Q: What are the target and the starting design, and how do they sit together?

Target, a nucleoside 2-deoxyribosyltransferase from a marine sediment metagenome: MRIYVAGKFGEKAAVRKVMKILTDAGHTITHDWTLEEKLPPDVVGRTAMLTQYAVDDTQGVLDADCYVGVFVKDLPYKGSYAELGVAVGSGKPVILIGVYANKCILSHHPLVIARYDSIKEFLRDQKLFRYAGEVRIKEVE

Starting minibinder, 77 residues: MKLFFRFSRRMRRLISRLFRFLPVIAEQNPERFNRVLAYARQQAGRLSPRDRRGADRFVRRVRADVERLRRRRRRRQ

Predicted structure:
Amino acid sequence: MRIYVAGKFGEKAAVRKVMKILTDAGHTITHDWTLEEKLPPDVVGRTAMLTQYAVDDTQGVLDADCYVGVFVKDLPYKGSYAELGVAVGSGKPVILIGVYANKCILSHHPLVIARYDSIKEFLRDQKLFRYAGEVRIKEVE
Amino acid sequence: MKLFFRFSRRMRRLISRLFRFLPVIAEQNPERFNRVLAYARQQAGRLSPRDRRGADRFVRRVRADVERLRRRRRRRQ
């Protein structure tokens, strides 16, 4: 599957751990925003980079088959919830990791197909991604 | 599972993305499984009667497959 992994900038290590779990299982990451450079101090350079990141992060969600959100610390998640809105609005299944994915009404959307309290619980429940290889879908327009 | 269904492009995309997870969700969380299926039916009903009928056939097939898997597990116990 093509997967977008959302999270807070202050949780890059947790986000990268989830990305590794997914790539080890044979999935691809649509956009690794954790590699984005630090913003410059000047207003013009900062605005230009933020514009590019907004486009890239949005496209990363739109290109995905599944959104995985990392909410493992009590942080003021903003971009992750905006991206969750893009995911449910574009018909993407959602997986939420962490107990702090409860501050947005969209975390209750029916497209939220799985919730895990921690990355450890997510790692132990590999059935969702293993089953993808055993079921083939033939669809006709 | 090789099934032949006709859907609009939007409904086909939704079904294809959800299909991979539905059997496992049904095993692990029957209430979430039912909510996901209800959502899919609702979306199909907003698009066309053809998509609604297609979604109803798909849901029946998924439920049948889930019940078959549950019978196998009960026999092994």

A: The structures and binding effects here are all predicted, and none is measured. The binder's first helix lies across target Pro93, Ile113 and Leu128, its second reaches His109 to Ile113, and its opening strand runs beside the target's C-terminal strand. Each design is compared with the template, the best design so far.

Q: What does R20Y/R35Y/Y39A do?

A: Binder Arg20 rests on target Met1, Arg35 grazes Pro110, and Tyr39 lies against His109, Pro110 and Leu111. The design comes out far behind in the prediction, with no reliable pose. Losing the broad Tyr39 ring is a plausible cause, though the substitutions are not separated.

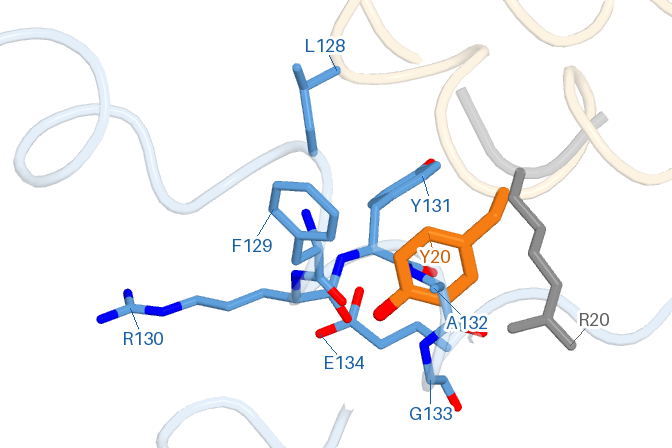
R20Y overlaid on the template's pose near target Phe129 and Tyr131, with the old side chain gray, the new one orange and target residues blue. Throughout, dashed lines are the polar contacts of just the one model drawn; the text follows the consensus of the predictions, so the two can differ.

Q: And L18A on its own?

A: Binder Leu18 sits against target Pro93. Shortening it is predicted to weaken binding greatly, and the binder's placement becomes uncertain. Alanine probably leaves a gap where leucine covers a nonpolar surface.

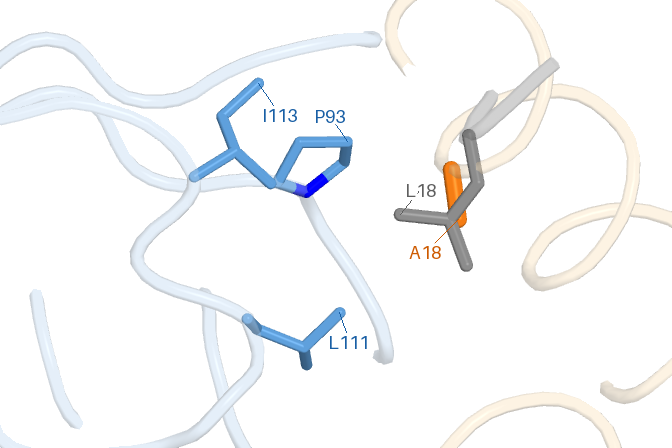
L18A with target Pro93, Leu111 and Ile113.

Q: How does P23G/E27W fare?

A: Binder Pro23 touches target Tyr131, and Glu27 forms a salt bridge with Lys127. The modelled interface deteriorates, leaving no dependable pose. Either the lost charge pair or glycine's flexibility within the helix could be responsible.

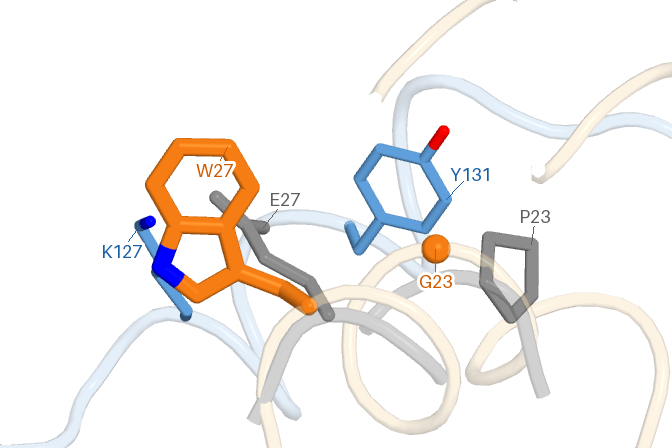
P23G and E27W overlaid on the template's pose, with target Lys127 and Tyr131.

Q: What about P23K/R32Y?

A: Besides Pro23 on target Tyr131, this replaces binder Arg32, which leans on Ile113 near the like-charged Arg115. It falls far behind in the prediction, without a settled pose. Any relief of repulsion seems to be outweighed, perhaps by disturbed packing at either site.

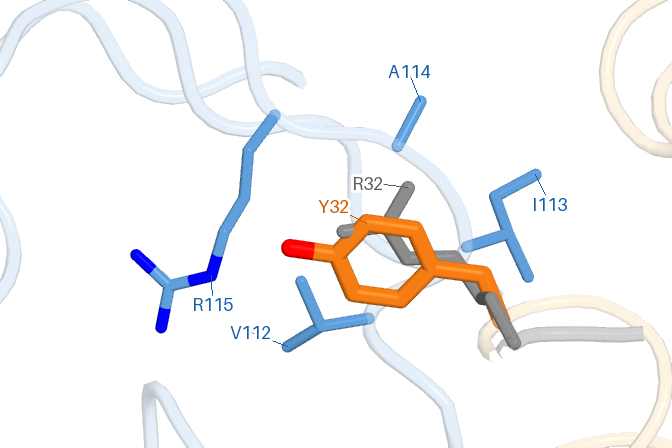
R32Y with target Ile113 and Arg115.

Q: What happens with F4D/R20Y?

A: Binder Phe4 only brushes target Lys138, while Arg20 rests on target Met1. Predicted binding is about unchanged, so the template stays. Asp4 finds no steady partner, while Tyr20 touches target Met1, Phe129 and Ala132 and hydrogen-bonds to the Phe129 backbone. Its tolerance here suggests that R35Y or Y39A caused the earlier loss.

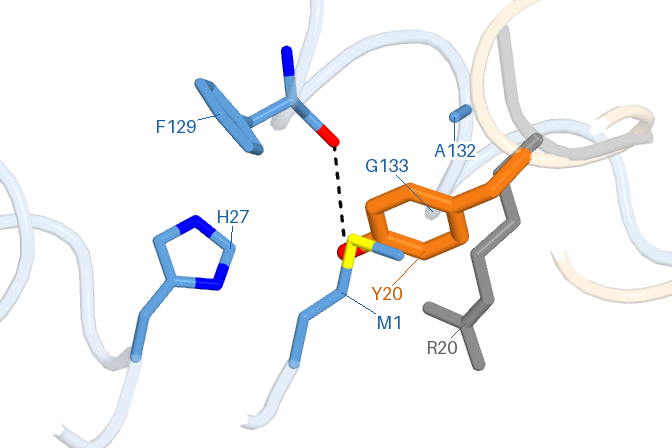
R20Y with target Met1, Phe129 and Ala132.

Q: What does V36I change?

A: Binder Val36 lightly contacts target Pro110 and Ile113. The modelled interface improves, and this design becomes the template. Ile36 now packs against Ile113, so the extra carbon probably closes a small hydrophobic gap.

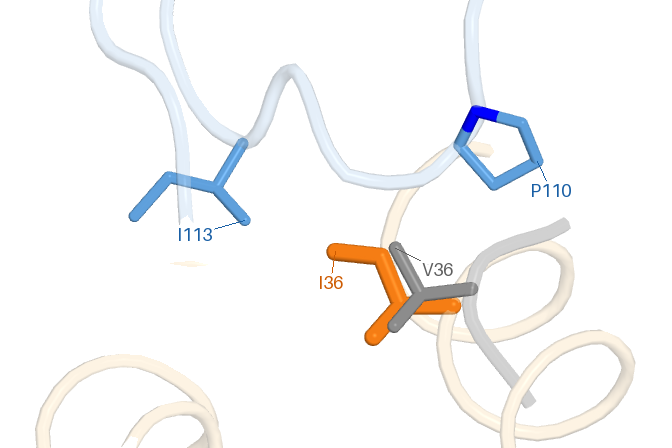
V36I with target Pro110 and Ile113.

Q: And R17K?

A: Binder Arg17 hydrogen-bonds to the backbone of target Ser90 and Gly91 and lies along Lys92 and Pro93, despite sharing Lys92's charge. Lysine is predicted to weaken binding sharply, and no convincing pose emerges. Since the charge is kept, what likely matters is arginine's flat guanidinium group, which can reach several backbone carbonyls at once.

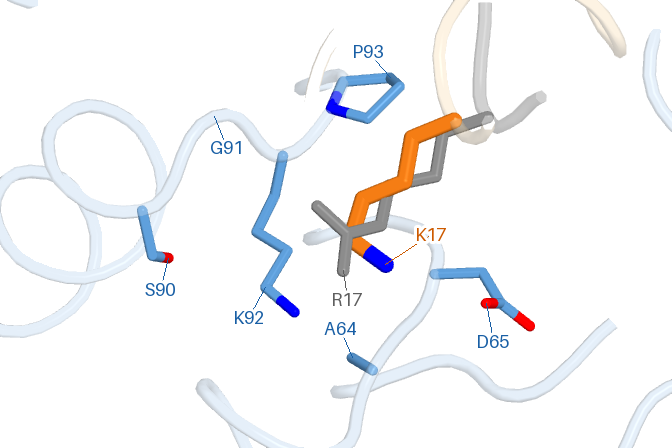
R17K with target Ser90, Gly91, Lys92 and Pro93.

Q: How does K2V/L3R/I25K compare?

A: Binder Lys2 skims target Glu134, Leu3 pairs backbones with Arg136, and Ile25 rests on Ile113. The design comes out behind in the prediction. Val2 touches Arg136, Arg3 keeps the backbone pairing, and Lys25 forms a salt bridge with Asp125. However, binder Arg17 loses its hydrogen bonds and Val24 leaves target Leu128, suggesting that the helix shifts at a cost the new salt bridge cannot repay.

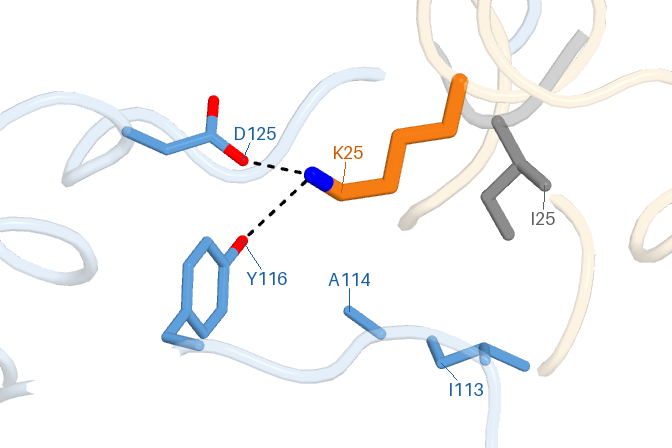
I25K with target Ile113 and Asp125.

Q: What is the effect of F21D/I25F/I36T?

A: Binder Phe21 nestles among target Met1, Cys66, Pro93, Ile113, Leu128 and Phe129, while Ile25 and Ile36 both touch Ile113. The modelled interface deteriorates severely, with no trustworthy pose. Putting a charge in that greasy pocket is the likeliest culprit, but the other substitutions may contribute.

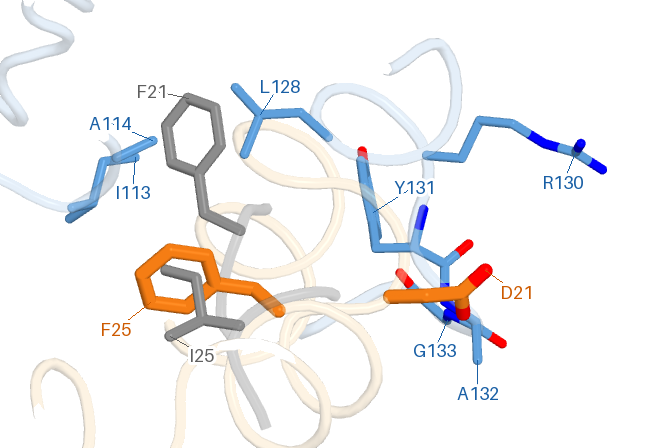
F21D and I25F overlaid on the template's pose, with target Ile113 and Leu128.

Q: And M1Q/F4H/R32E?

A: Binder Met1 grazes target Glu134 and Val135, Phe4 lies on Arg136, and Arg32 on Ile113. The prediction puts this far behind and cannot place the binder reliably. Glutamate might be expected to suit nearby target Arg115, but no net benefit appears, and the contacts do not identify the cause.

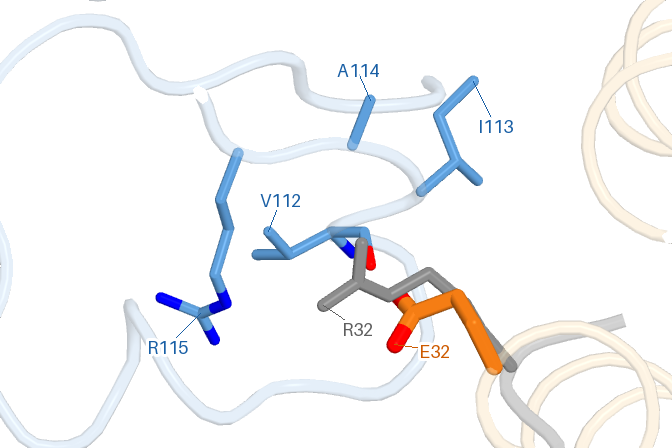
R32E with target Ile113 and Arg115.

Q: What about L18F/R20A/F21V?

A: In this template, binder Leu18 touches target Leu111, Arg20 touches target Met1, and Phe21 occupies its pocket. Predicted binding weakens greatly, and the pose is unresolved. Valine may underfill the pocket, or phenylalanine may crowd position 18, so staying hydrophobic appears insufficient without the matching shape.

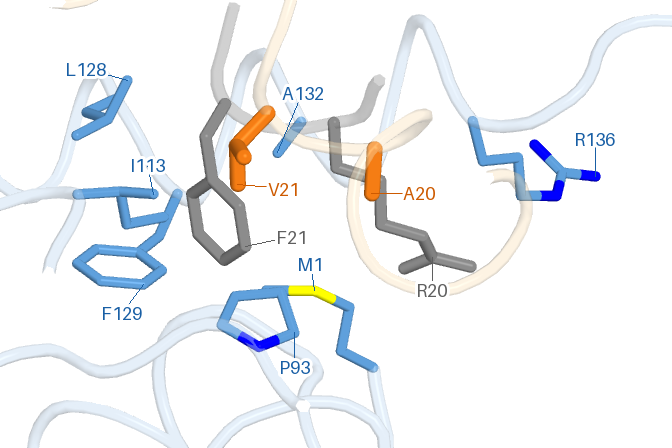
F21V and R20A with target Met1, Pro93, Ile113 and Leu128.

Q: How does F4S/D65Y turn out?

A: Binder Phe4 lies on target Arg136, and the binder's Asp65, in its third helix, has no lasting target contact. The pair comes out ahead in the prediction and is carried forward. Ser4 has no steady partner, Tyr65 only brushes target Tyr131, and binder Arg6 leaves Val140 while Arg73 nears the like-charged Lys127. These contacts do not explain the gain.

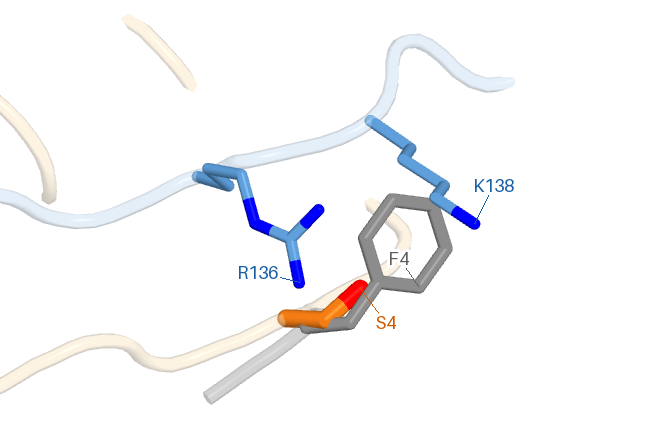
F4S with target Arg136 and Lys138.

Q: What does F19W/V24I/R32V do?

A: Binder Phe19 touches target Val135, Val24 fits against Lys127, Leu128 and Tyr131, and Arg32 leans on Ile113 near Arg115. The modelled interface deteriorates badly, and no clear pose remains. Larger side chains may crowd the first helix. Every replacement of Arg32 also accompanies a large loss, though always alongside other substitutions.

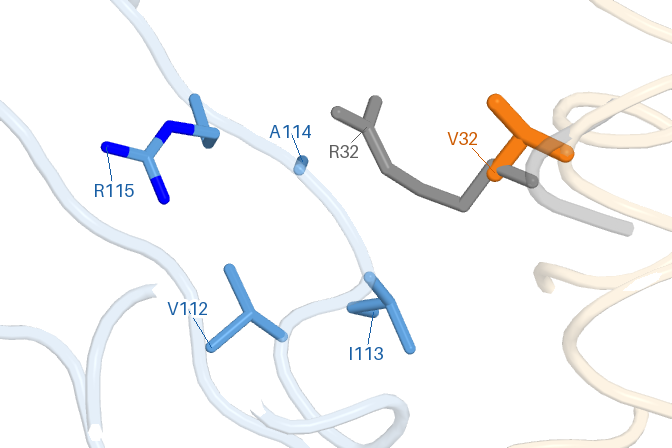
R32V overlaid on the template's pose, with target Ile113 and Arg115.

Q: And R9L/F19Y/R35G?

A: Binder Arg9 has no stable target contact, Phe19 touches Val135, and Arg35 grazes Pro110. The prediction is about level, and the template is kept. Leu9 stays clear of the target, Gly35 still grazes Pro110, and Tyr19 lies on Arg136 and Ile137. The arginines at 9 and 35 seem dispensable, and tyrosine seems an adequate stand-in at 19.

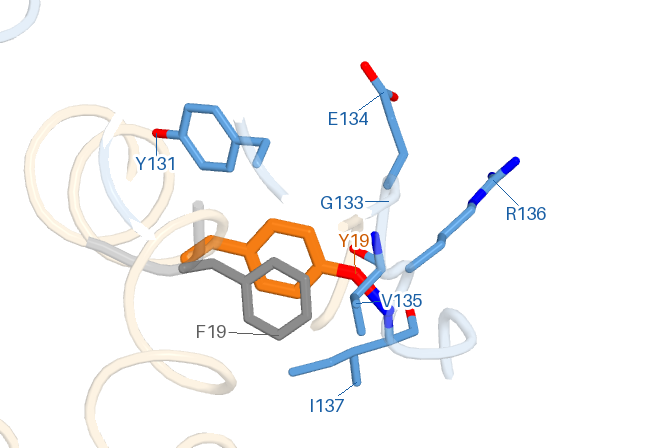
F19Y with target Val135, Arg136 and Ile137.

Q: What happens with M1F/S16R/R20P?

A: The binder's Met1 skims target Val135, Ser16 skims Ile137, and Arg20 now forms a salt bridge with the target's Asp65. The combination is predicted to strengthen binding and becomes the template. Phe1 pairs backbones with target Glu134 and Arg136, binder Leu3 adds a backbone bond to Lys138, and Pro20 rests on target Met1. Binder Phe1, Ile15 and Arg16 all pack on Val135, while Leu18 leaves Leu111. Longer strand pairing and fuller cover of Val135 plausibly outweigh the lost salt bridge, but no single substitution can be credited.

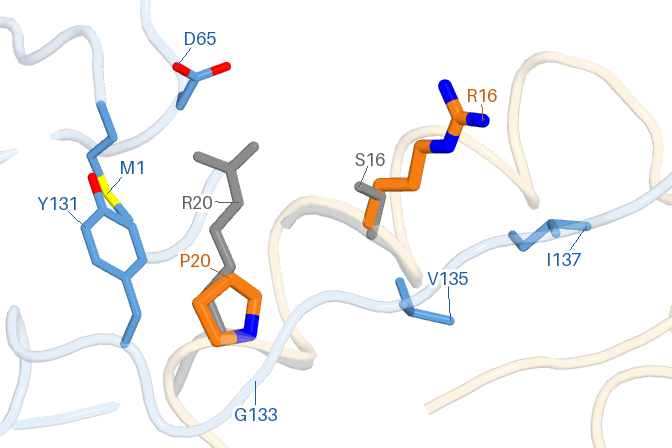
R20P and S16R with target Met1, Asp65, Val135 and Ile137.

Q: How does K2N/R16S/F19H fare?

A: Binder Lys2 lies on the like-charged target Arg136, Arg16 on Val135, and Phe19 along Gly133 to Val135. This one comes out behind in the prediction. Asn2 only grazes Glu141, Ser16 has no steady contact, and His19 just brushes Val135 and Arg136. Binder Phe1 also loses its backbone bonds and packing, suggesting that smaller, polar side chains here let the strand's end loosen.

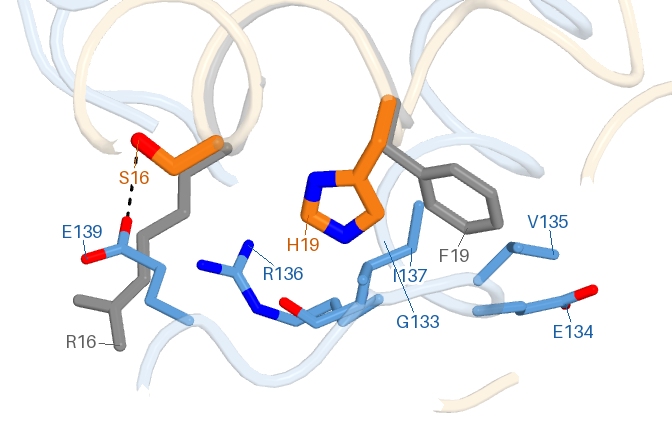
F19H and R16S with target Val135, Arg136 and Ile137.

Q: And K2H/V24G?

A: Binder Lys2 lies on target Arg136, and Val24 against Lys127 and Leu128. The modelled interface deteriorates. His2 moves to Lys138, Gly24 hardly reaches Lys127 and Tyr131, and binder Ile15 and Arg16 leave Val135. Despite gains that include a salt bridge from binder Glu27 to Lys127, the lost packing and glycine's poor helix support probably dominate.

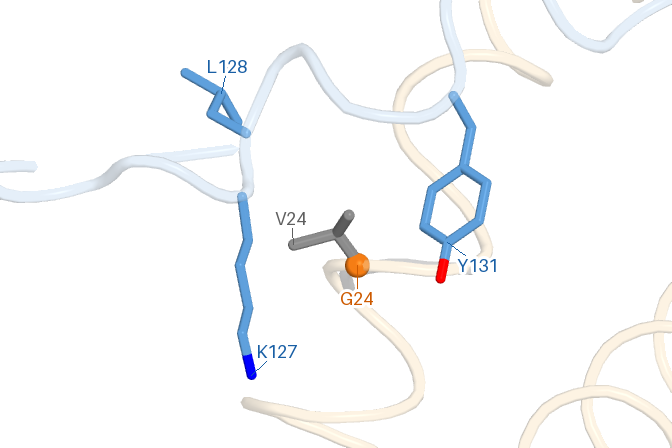
V24G with target Lys127, Leu128 and Tyr131.

Q: Which design is best overall?

A: The template carrying M1F/F4S/S16R/R20P/V36I/D65Y comes out far ahead of the start in the prediction, and its interface is modelled with confidence.

Final sequence: FKLSFRFSRRMRRLIRRLFPFLPVIAEQNPERFNRILAYARQQAGRLSPRDRRGADRFVRRVRAYVERLRRRRRRRQ

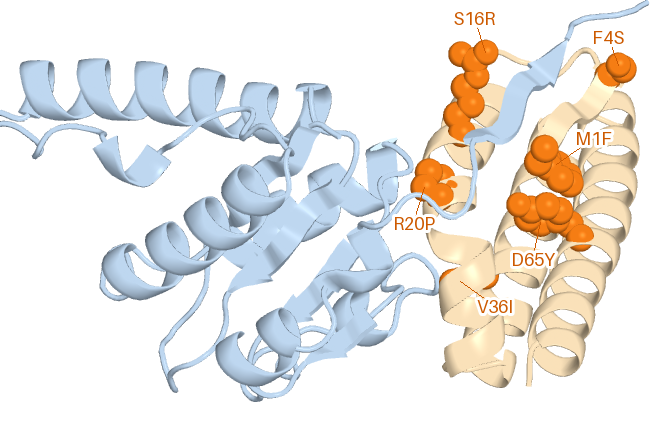
The final complex, with the target pale blue, the binder pale orange and side chains that differ from the start as orange spheres.

Q: What does this target want from a binder?

A: The predictions favor a closely fitted hydrophobic face. Binder Phe21 fills the pocket around target Pro93, Ile113 and Leu128, flanked by Val24 and Ile25, while Ile36 adds cover on Ile113 and Tyr39 lies over His109 to Leu111. They also favor leucine at 18 and arginine at 17, which bonds to the backbone of target Ser90 and Gly91. Single substitutions support the choices at 17, 18 and 36, while the rest are inferred from combinations and contacts.

Along the target's C-terminal strand, the predictions favor backbone pairing from binder residues 1, 3 and 5, with Phe1, Ile15, Arg16 and an aromatic residue at 19 packed nearby. Binder positions 4, 9, 20 and 35 appear more forgiving, whereas Pro23 and Arg32 are safer kept. The changes to avoid, on these predictions, are shrinking the hydrophobic anchors, putting charge in the Phe21 pocket, swapping Arg17 for lysine, and trading nonpolar packing for a salt bridge.